Client: The target is a ModE family transcriptional regulator, possibly just one domain of it: MTLLADKTAALGASQAAELAEQDKIPGGAYSDWLHARLWIKGKNRSFIGIGRVELLENIARYGSMNQAAKEMGMSYKKAWKLVDELNEIYEQPLVAKAQGGKSGGGSVLTPKGEALVALFRQLEQGLSDHLQQASQQIEAFNQQ

My starting nanobody is: EVQLVESGGGLVQAGGSLRLSCVASGITFFNHQMAWYRQPPGNERDWVATIFRDLTAYADSVKGRFTVSRDNAKNTLYLQMNSLEPEDTATYYCWDPLNRIWGQGTLVTVSS

A model of the two together, with the target as the first chain:
Amino acid sequence: MTLLADKTAALGASQAAELAEQDKIPGGAYSDWLHARLWIKGKNRSFIGIGRVELLENIARYGSMNQAAKEMGMSYKKAWKLVDELNEIYEQPLVAKAQGGKSGGGSVLTPKGEALVALFRQLEQGLSDHLQQASQQIEAFNQQ
Amino acid sequence: EVQLVESGGGLVQAGGSLRLSCVASGITFFNHQMAWYRQPPGNERDWVATIFRDLTAYADSVKGRFTVSRDNAKNTLYLQMNSLEPEDTATYYCWDPLNRIWGQGTLVTVSS
């Protein structure tokens, strides 16, 4: 009883530490020894990283810029600024108002927006596969 | 795991109609943006329509002729195609952009 509660508290503390690490270190760990972050460089010196991709995904998930921003803990104006910057980088809209909707407040990804998300996630998966294998080399180096 | 299976394609005369279906299967069904694409023979895939709940968007080439809809109880997307033209001949795919899953496609051939 008490020992089980102590282990549960330790697991809760470990979960809190993991969440804090996610907030502090952008990108992801591919092993105990290897971390990486992926960006796509835009023409105007902007970088398209996981944050903008997640915003687009949440717009596609919720149909709403406001709800996507709320889900990510950012203001509506910041979300709009990030989308406007993407539209400028690619010189076409990545997010559009949905036609035929009841209110005109709905948002969907354009074909270009869908393509950017798909491209980033495809590249991210390829990088992850490679770096997981490469982590064995770092482990070997560390043991020598 | 989500799988998408299109059906309803076939041969139809110009001016005719077809209704395509895309059945989603798997434990996780996402209530999020879905799309229809088509690939004319020898060409790349072109966007046709997007749906999220009752919000829709259409390519200019199909506006007024095609209607996308969704039946959540059947976990199915539909594409109603009216006033078909020979240029509509293509393999039609449904697309889930968040899970990055294409269906296998269903062929539509519009004659004459």

How does it sit on the target?

Consultant: The prediction finds no reliable placement for it. Every structure here is computed, and the binding verdicts come from assessing those modelled interfaces, not from measurement. Residues are numbered sequentially along each chain, not by an antibody scheme.

Client: Does L55G, in the nanobody's CDR2, raise, lower or preserve predicted binding?

Consultant: It lowers it. Glycine removes a hydrophobic side chain and loosens the backbone, but neither version docks convincingly, so no particular contact explains the drop.

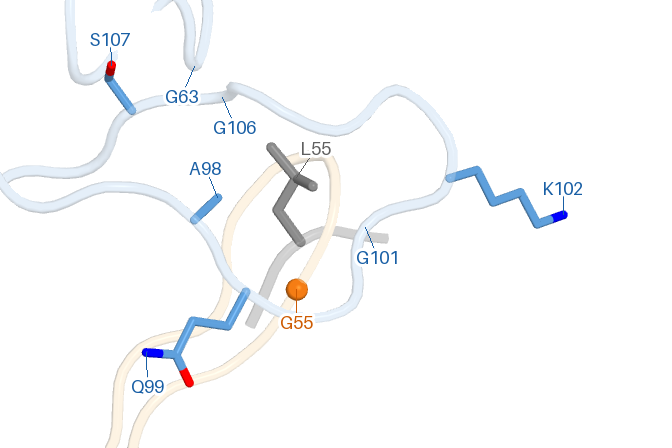
L55G near target G63, A98 and Q99, with the old side chain gray, the new one orange and target residues blue. Dashes in these pictures mark polar contacts in a single prediction; the text goes by what most predictions agree on, which may be fewer bonds.

Client: If the starting design acquires R100W in CDR3, which way would binding move?

Consultant: Downward, the model suggests. A flexible positive side chain becomes a bulky aromatic one, and the nanobody still has no settled position from which to read a cause.

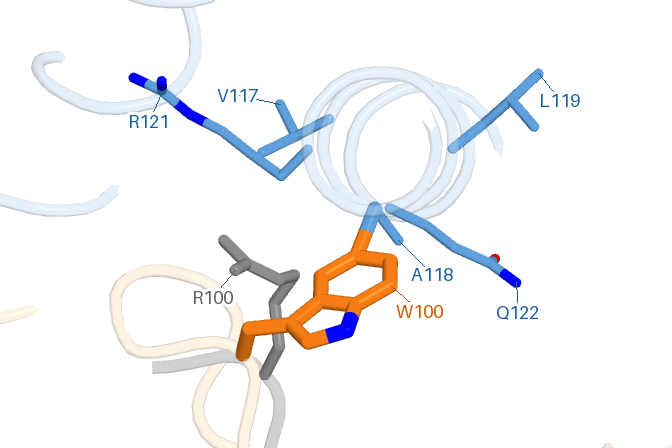
R100W with target V117, A118 and R121.

Client: Is binding preserved in the Q33R variant, in CDR1?

Consultant: No, it's predicted to be reduced. Arginine adds length and charge in place of a neutral amide, and the placement remains uncertain.

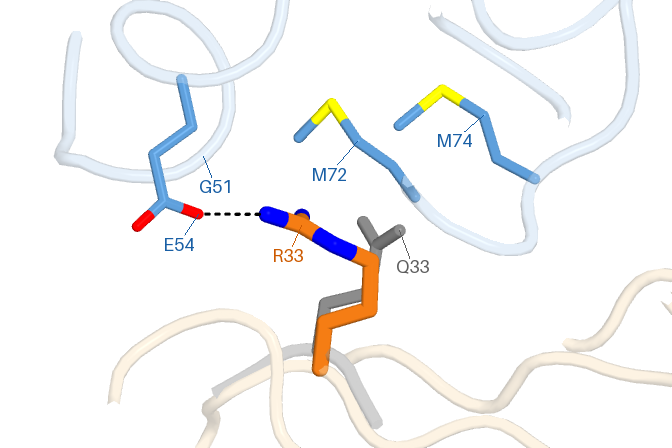
Q33R with target E54, M72 and M74, the old binder laid onto the new pose.

Client: What do Q33L and L55P together do to binding?

Consultant: They lower it in the prediction. Leucine gives up glutamine's side-chain hydrogen bonding and proline constrains CDR2, but with two mutations and no dependable pose, I can't blame either.

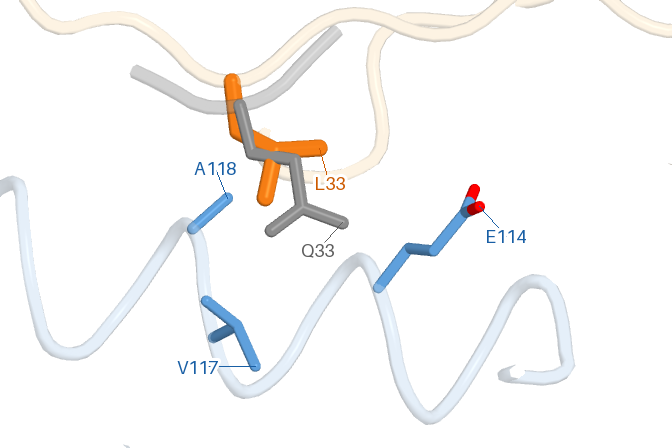
Q33L with target E114, V117 and A118, the old binder laid onto the new pose.

Client: Suppose we make P97H in CDR3. Where does binding go?

Consultant: Down, by the model's estimate. Histidine releases proline's hold on the backbone, though there are no trustworthy contacts to compare. The starting design remains the best design so far.

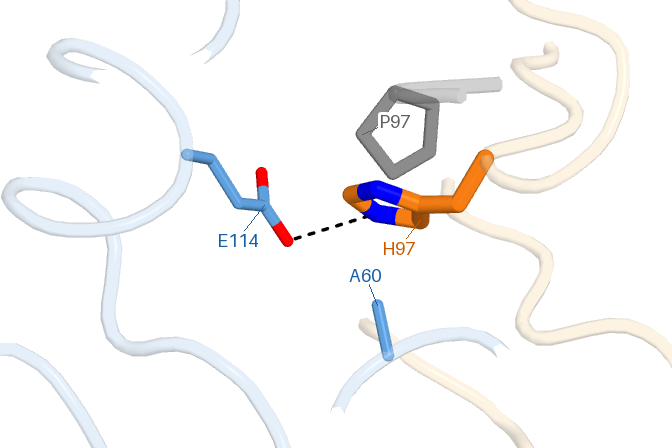
P97H with target A60 and E114.

Client: Is binding preserved with F29D in CDR1 and R53K in CDR2?

Consultant: Preserved and improved, in the prediction, and the nanobody now has a defined pose. D29 forms a salt bridge with target R61, while K53 makes no consistent contact. Pairing an acid with that arginine plausibly helps position the nanobody, but the mutations arrive together, so neither gets sole credit. Both carry forward.

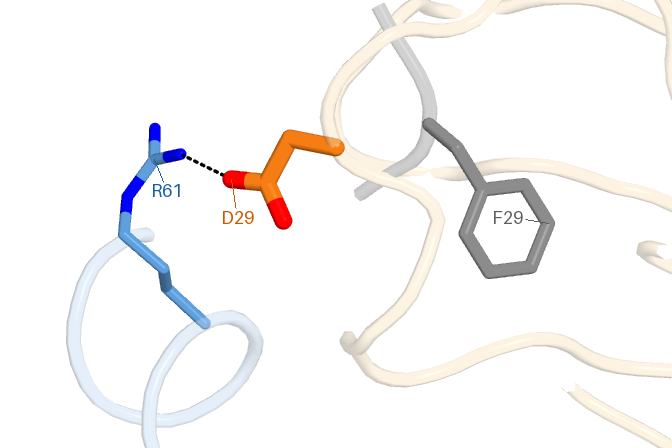
F29D with target R61.

Client: On that new design, does D54E in CDR2 raise, lower or preserve binding?

Consultant: It preserves it, with predicted binding about level. D54 rests against target G101 and hydrogen-bonds to the backbone of K102. The longer glutamate only grazes target Q99 and G100. Those aspartate contacts appear dispensable here, but with no gain, D54 stays.

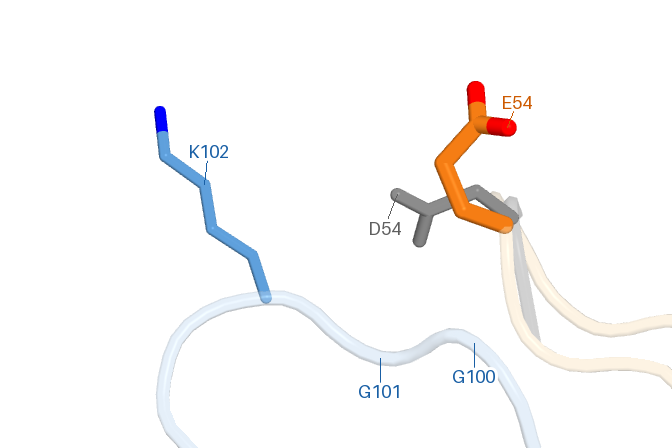
D54E with target G100, G101 and K102.

Client: If the best design so far acquires W95R, at the base of CDR3, which way would binding move?

Consultant: Upward, according to the model. W95 packs against target A118, whereas arginine just brushes A118 and E114. Elsewhere, the nanobody's R100 comes to rest on A118, and its L98 loses contact with target A60. Removing the bulky ring may let CDR3 settle differently, and a positive charge may suit the nearby E114, though no salt bridge appears. W95R is kept.

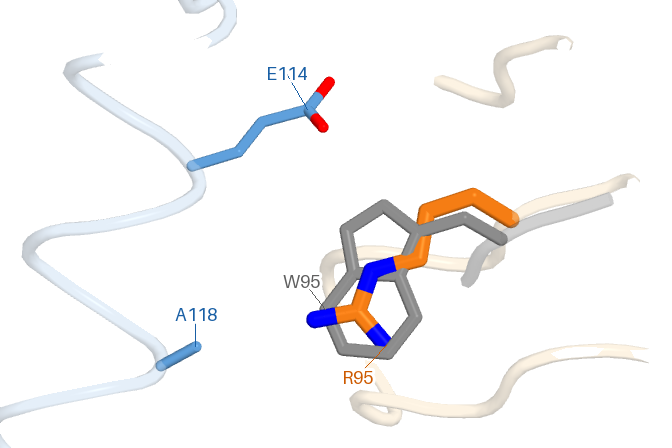
W95R with target E114 and A118.

Client: With those three mutations in place, is binding preserved in an L55G variant?

Consultant: No, predicted binding falls sharply. L55 lies against target A98, S103, G105 and G106, and with glycine the pose becomes unreliable. Such small residues leave the target's backbone exposed, and leucine probably covers it in a way glycine cannot.

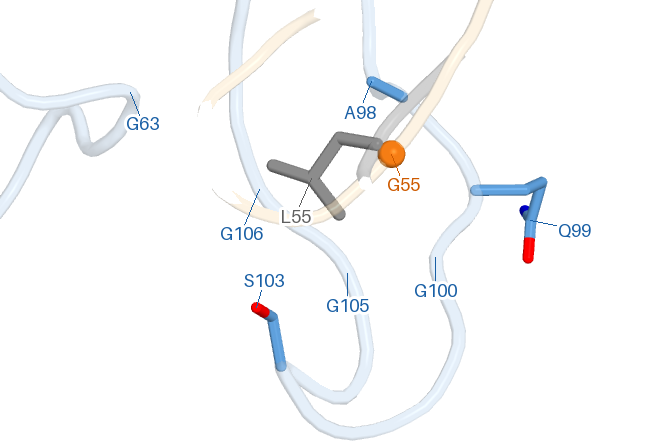
L55G with target A98, S103, G105 and G106, the variant laid onto the earlier design's pose.

Client: What effect does D54E have when paired with P97L?

Consultant: The pair lowers predicted binding steeply. In the best design so far, D54 hydrogen-bonds to target S103 and the backbone of G101 and K102, while P97 sits against target E114. The variant has no convincing placement. D54E was tolerated earlier, which casts suspicion on P97L, but D54's contacts have changed since, so either could matter.

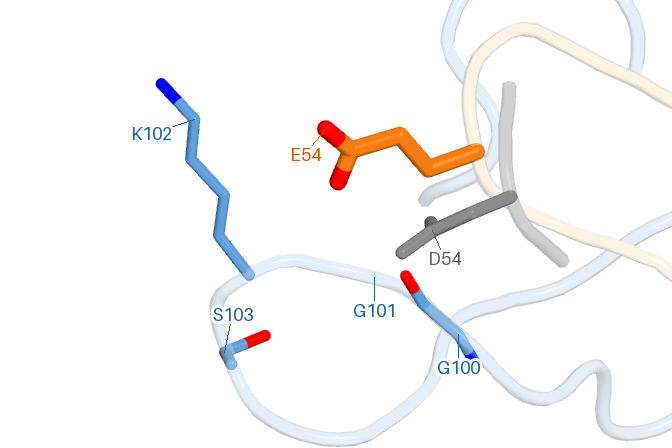
D54E with target G101, K102 and S103.

Client: Suppose the design takes on Q33R and, in CDR2, F52Y. Which way does binding go?

Consultant: Far downward in the model, and the pose is lost. Q33 packs against target A60, V108 and L109, makes a backbone-to-backbone hydrogen bond with A60, and also hydrogen-bonds to E114 and the L109 backbone. F52 lies on target R61, Y62 and G63. Both replacements are larger and might crowd the interface, but their effects can't be separated.

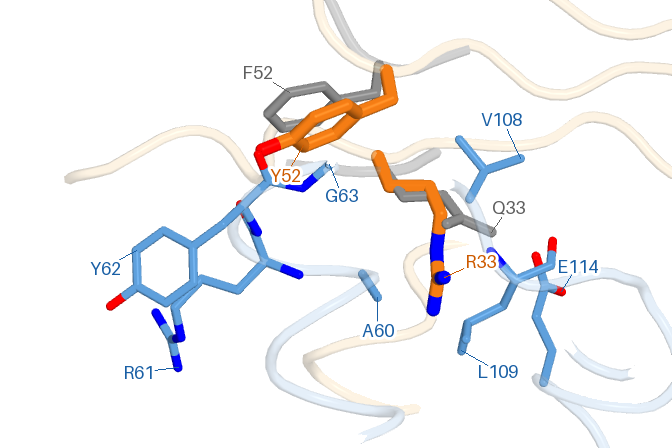
Q33R and F52Y with target A60, R61, Y62, V108 and E114, the variant laid onto the earlier design's pose.

Client: Does binding hold up with L55H and, in CDR3, L98D?

Consultant: No, it's predicted to be greatly reduced, with no stable docking. Histidine puts a polar ring where leucine covers the target's glycine-rich loop. L98 packs against target E57 and R61, so aspartate gives up that nonpolar surface and might be repelled by E57. Either mutation could be responsible.

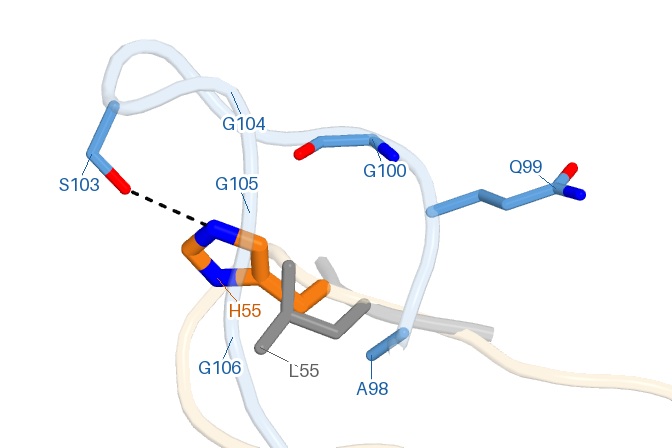
L55H with target A98, S103, G105 and G106.

Client: Does P97G alone raise, lower or preserve binding?

Consultant: It lowers predicted binding by a wide margin. Proline's ring rests on target E114, and with glycine the nanobody no longer finds a clear position. Histidine and, in a pair, leucine also fared worse here, so proline likely matters for shaping CDR3 as well as for its contact.

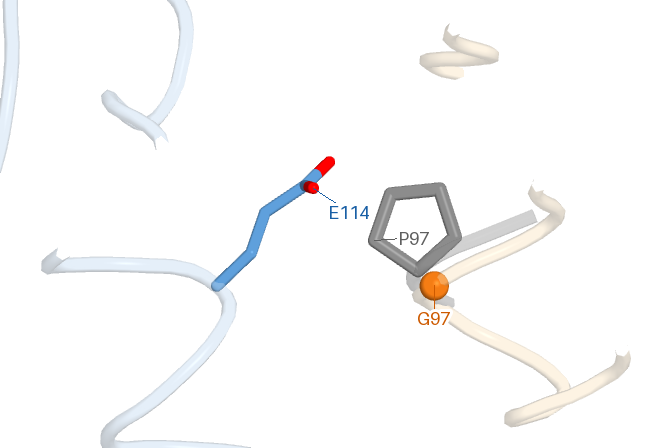
P97G with target E114.

Client: If the best design so far acquires Q33T, where would binding move?

Consultant: Well downward, the prediction says, and the placement becomes uncertain. Threonine is polar, but short and branched, so it probably can't span target A60, V108, L109 and E114 as glutamine does. With arginine also doing worse, and leucine as part of a pair, this position seems to need both the right reach and a neutral amide.

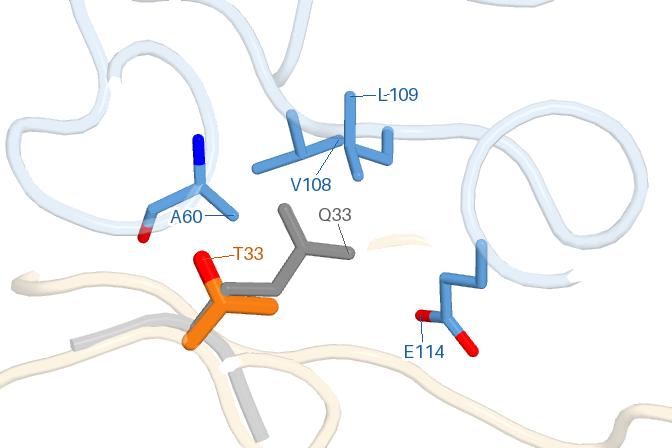
Q33T with target A60, V108, L109 and E114, the variant laid onto the earlier design's pose.

Client: Is binding preserved in the F52N variant?

Consultant: Preserved and greatly improved, as modelled. Phenylalanine lies across target R61, Y62 and G63, whereas asparagine hydrogen-bonds to the backbone of I59 and A60. The nanobody's K53 now bonds to the R61 backbone and packs against Y62, and its L55 reaches G63, although D54 loses its bond to target K102. The small amide seems to satisfy exposed backbone at the end of a target helix while making room for its neighbours. F52N carries forward.

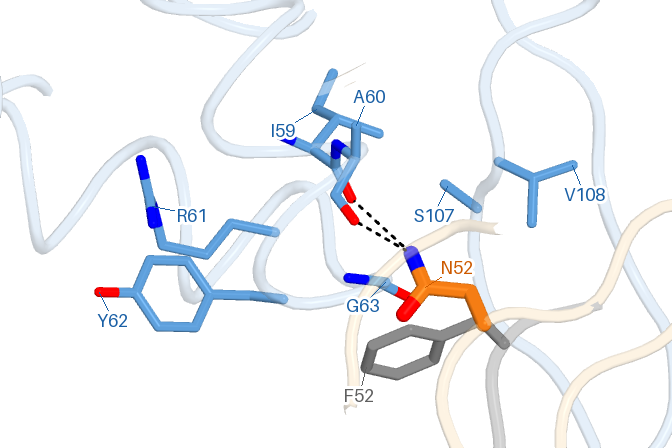
F52N with target I59, A60, R61, Y62 and G63.

Client: From there, does N52Y raise, lower or preserve binding?

Consultant: It lowers it substantially in the prediction. Tyrosine packs against target Y62 and G63 and bonds to the Y62 backbone, but the bonds to I59 and A60 are gone. K53 loses its contacts with R61 and Y62, and L55 gives up G63 while gaining G100. Like phenylalanine, this ring appears to occupy surface that its neighbours use better. N52 stays.

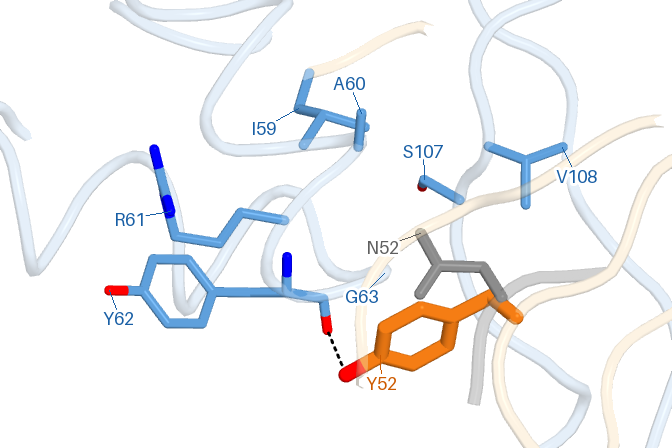
N52Y with target I59, A60, Y62 and G63.

Client: Which design comes out best overall?

Consultant: The one carrying F29D, F52N, R53K and W95R. Its interface is confidently modelled, and its predicted binding is far better than the starting design's.

Its sequence is: EVQLVESGGGLVQAGGSLRLSCVASGITDFNHQMAWYRQPPGNERDWVATINKDLTAYADSVKGRFTVSRDNAKNTLYLQMNSLEPEDTATYYCRDPLNRIWGQGTLVTVSS

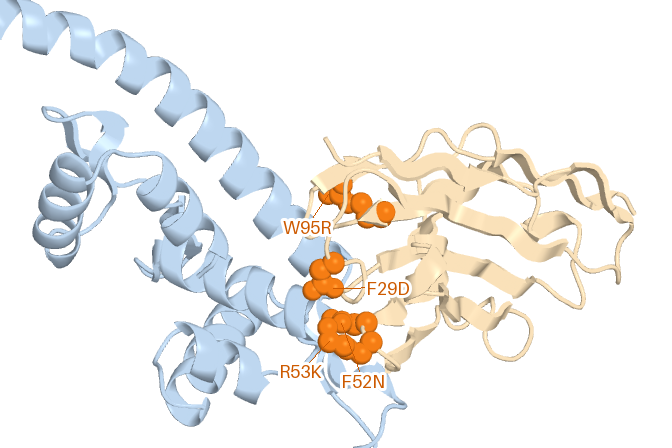
The whole final complex, with the target pale blue, the binder pale orange and side chains that differ from the start as orange spheres.

Client: So what does this target want from a binder?

Consultant: The predictions favor hydrogen bonds to its exposed backbone, with snug packing around them. At the centre, that means glutamine at nanobody position 33, linking target A60, L109 and E114, and asparagine at 52, bonding to I59 and A60. The nanobody's K53 and H32 engage target R61 beside them.

Around that core, they favor leucine at 55 against the target's glycine-rich loop, proline at 97 against E114, and, less certainly, leucine at 98 against E57, A60 and R61. The nanobody's T56 pairs its backbone with target Q99, and its R100 forms a salt bridge with target E57, despite lying near the like-charged R121. Its framework contributes too: Y37 and W47 pack against target P111, and Y37 hydrogen-bonds to E114. D29 and R95 come from improved variants, though neither is among the final design's main contacts.

The predictions argue against aromatic rings at 52, tryptophan at 95 or 100, glycine at 55 or 97, and swapping Q33 for something longer and charged or shorter and branched.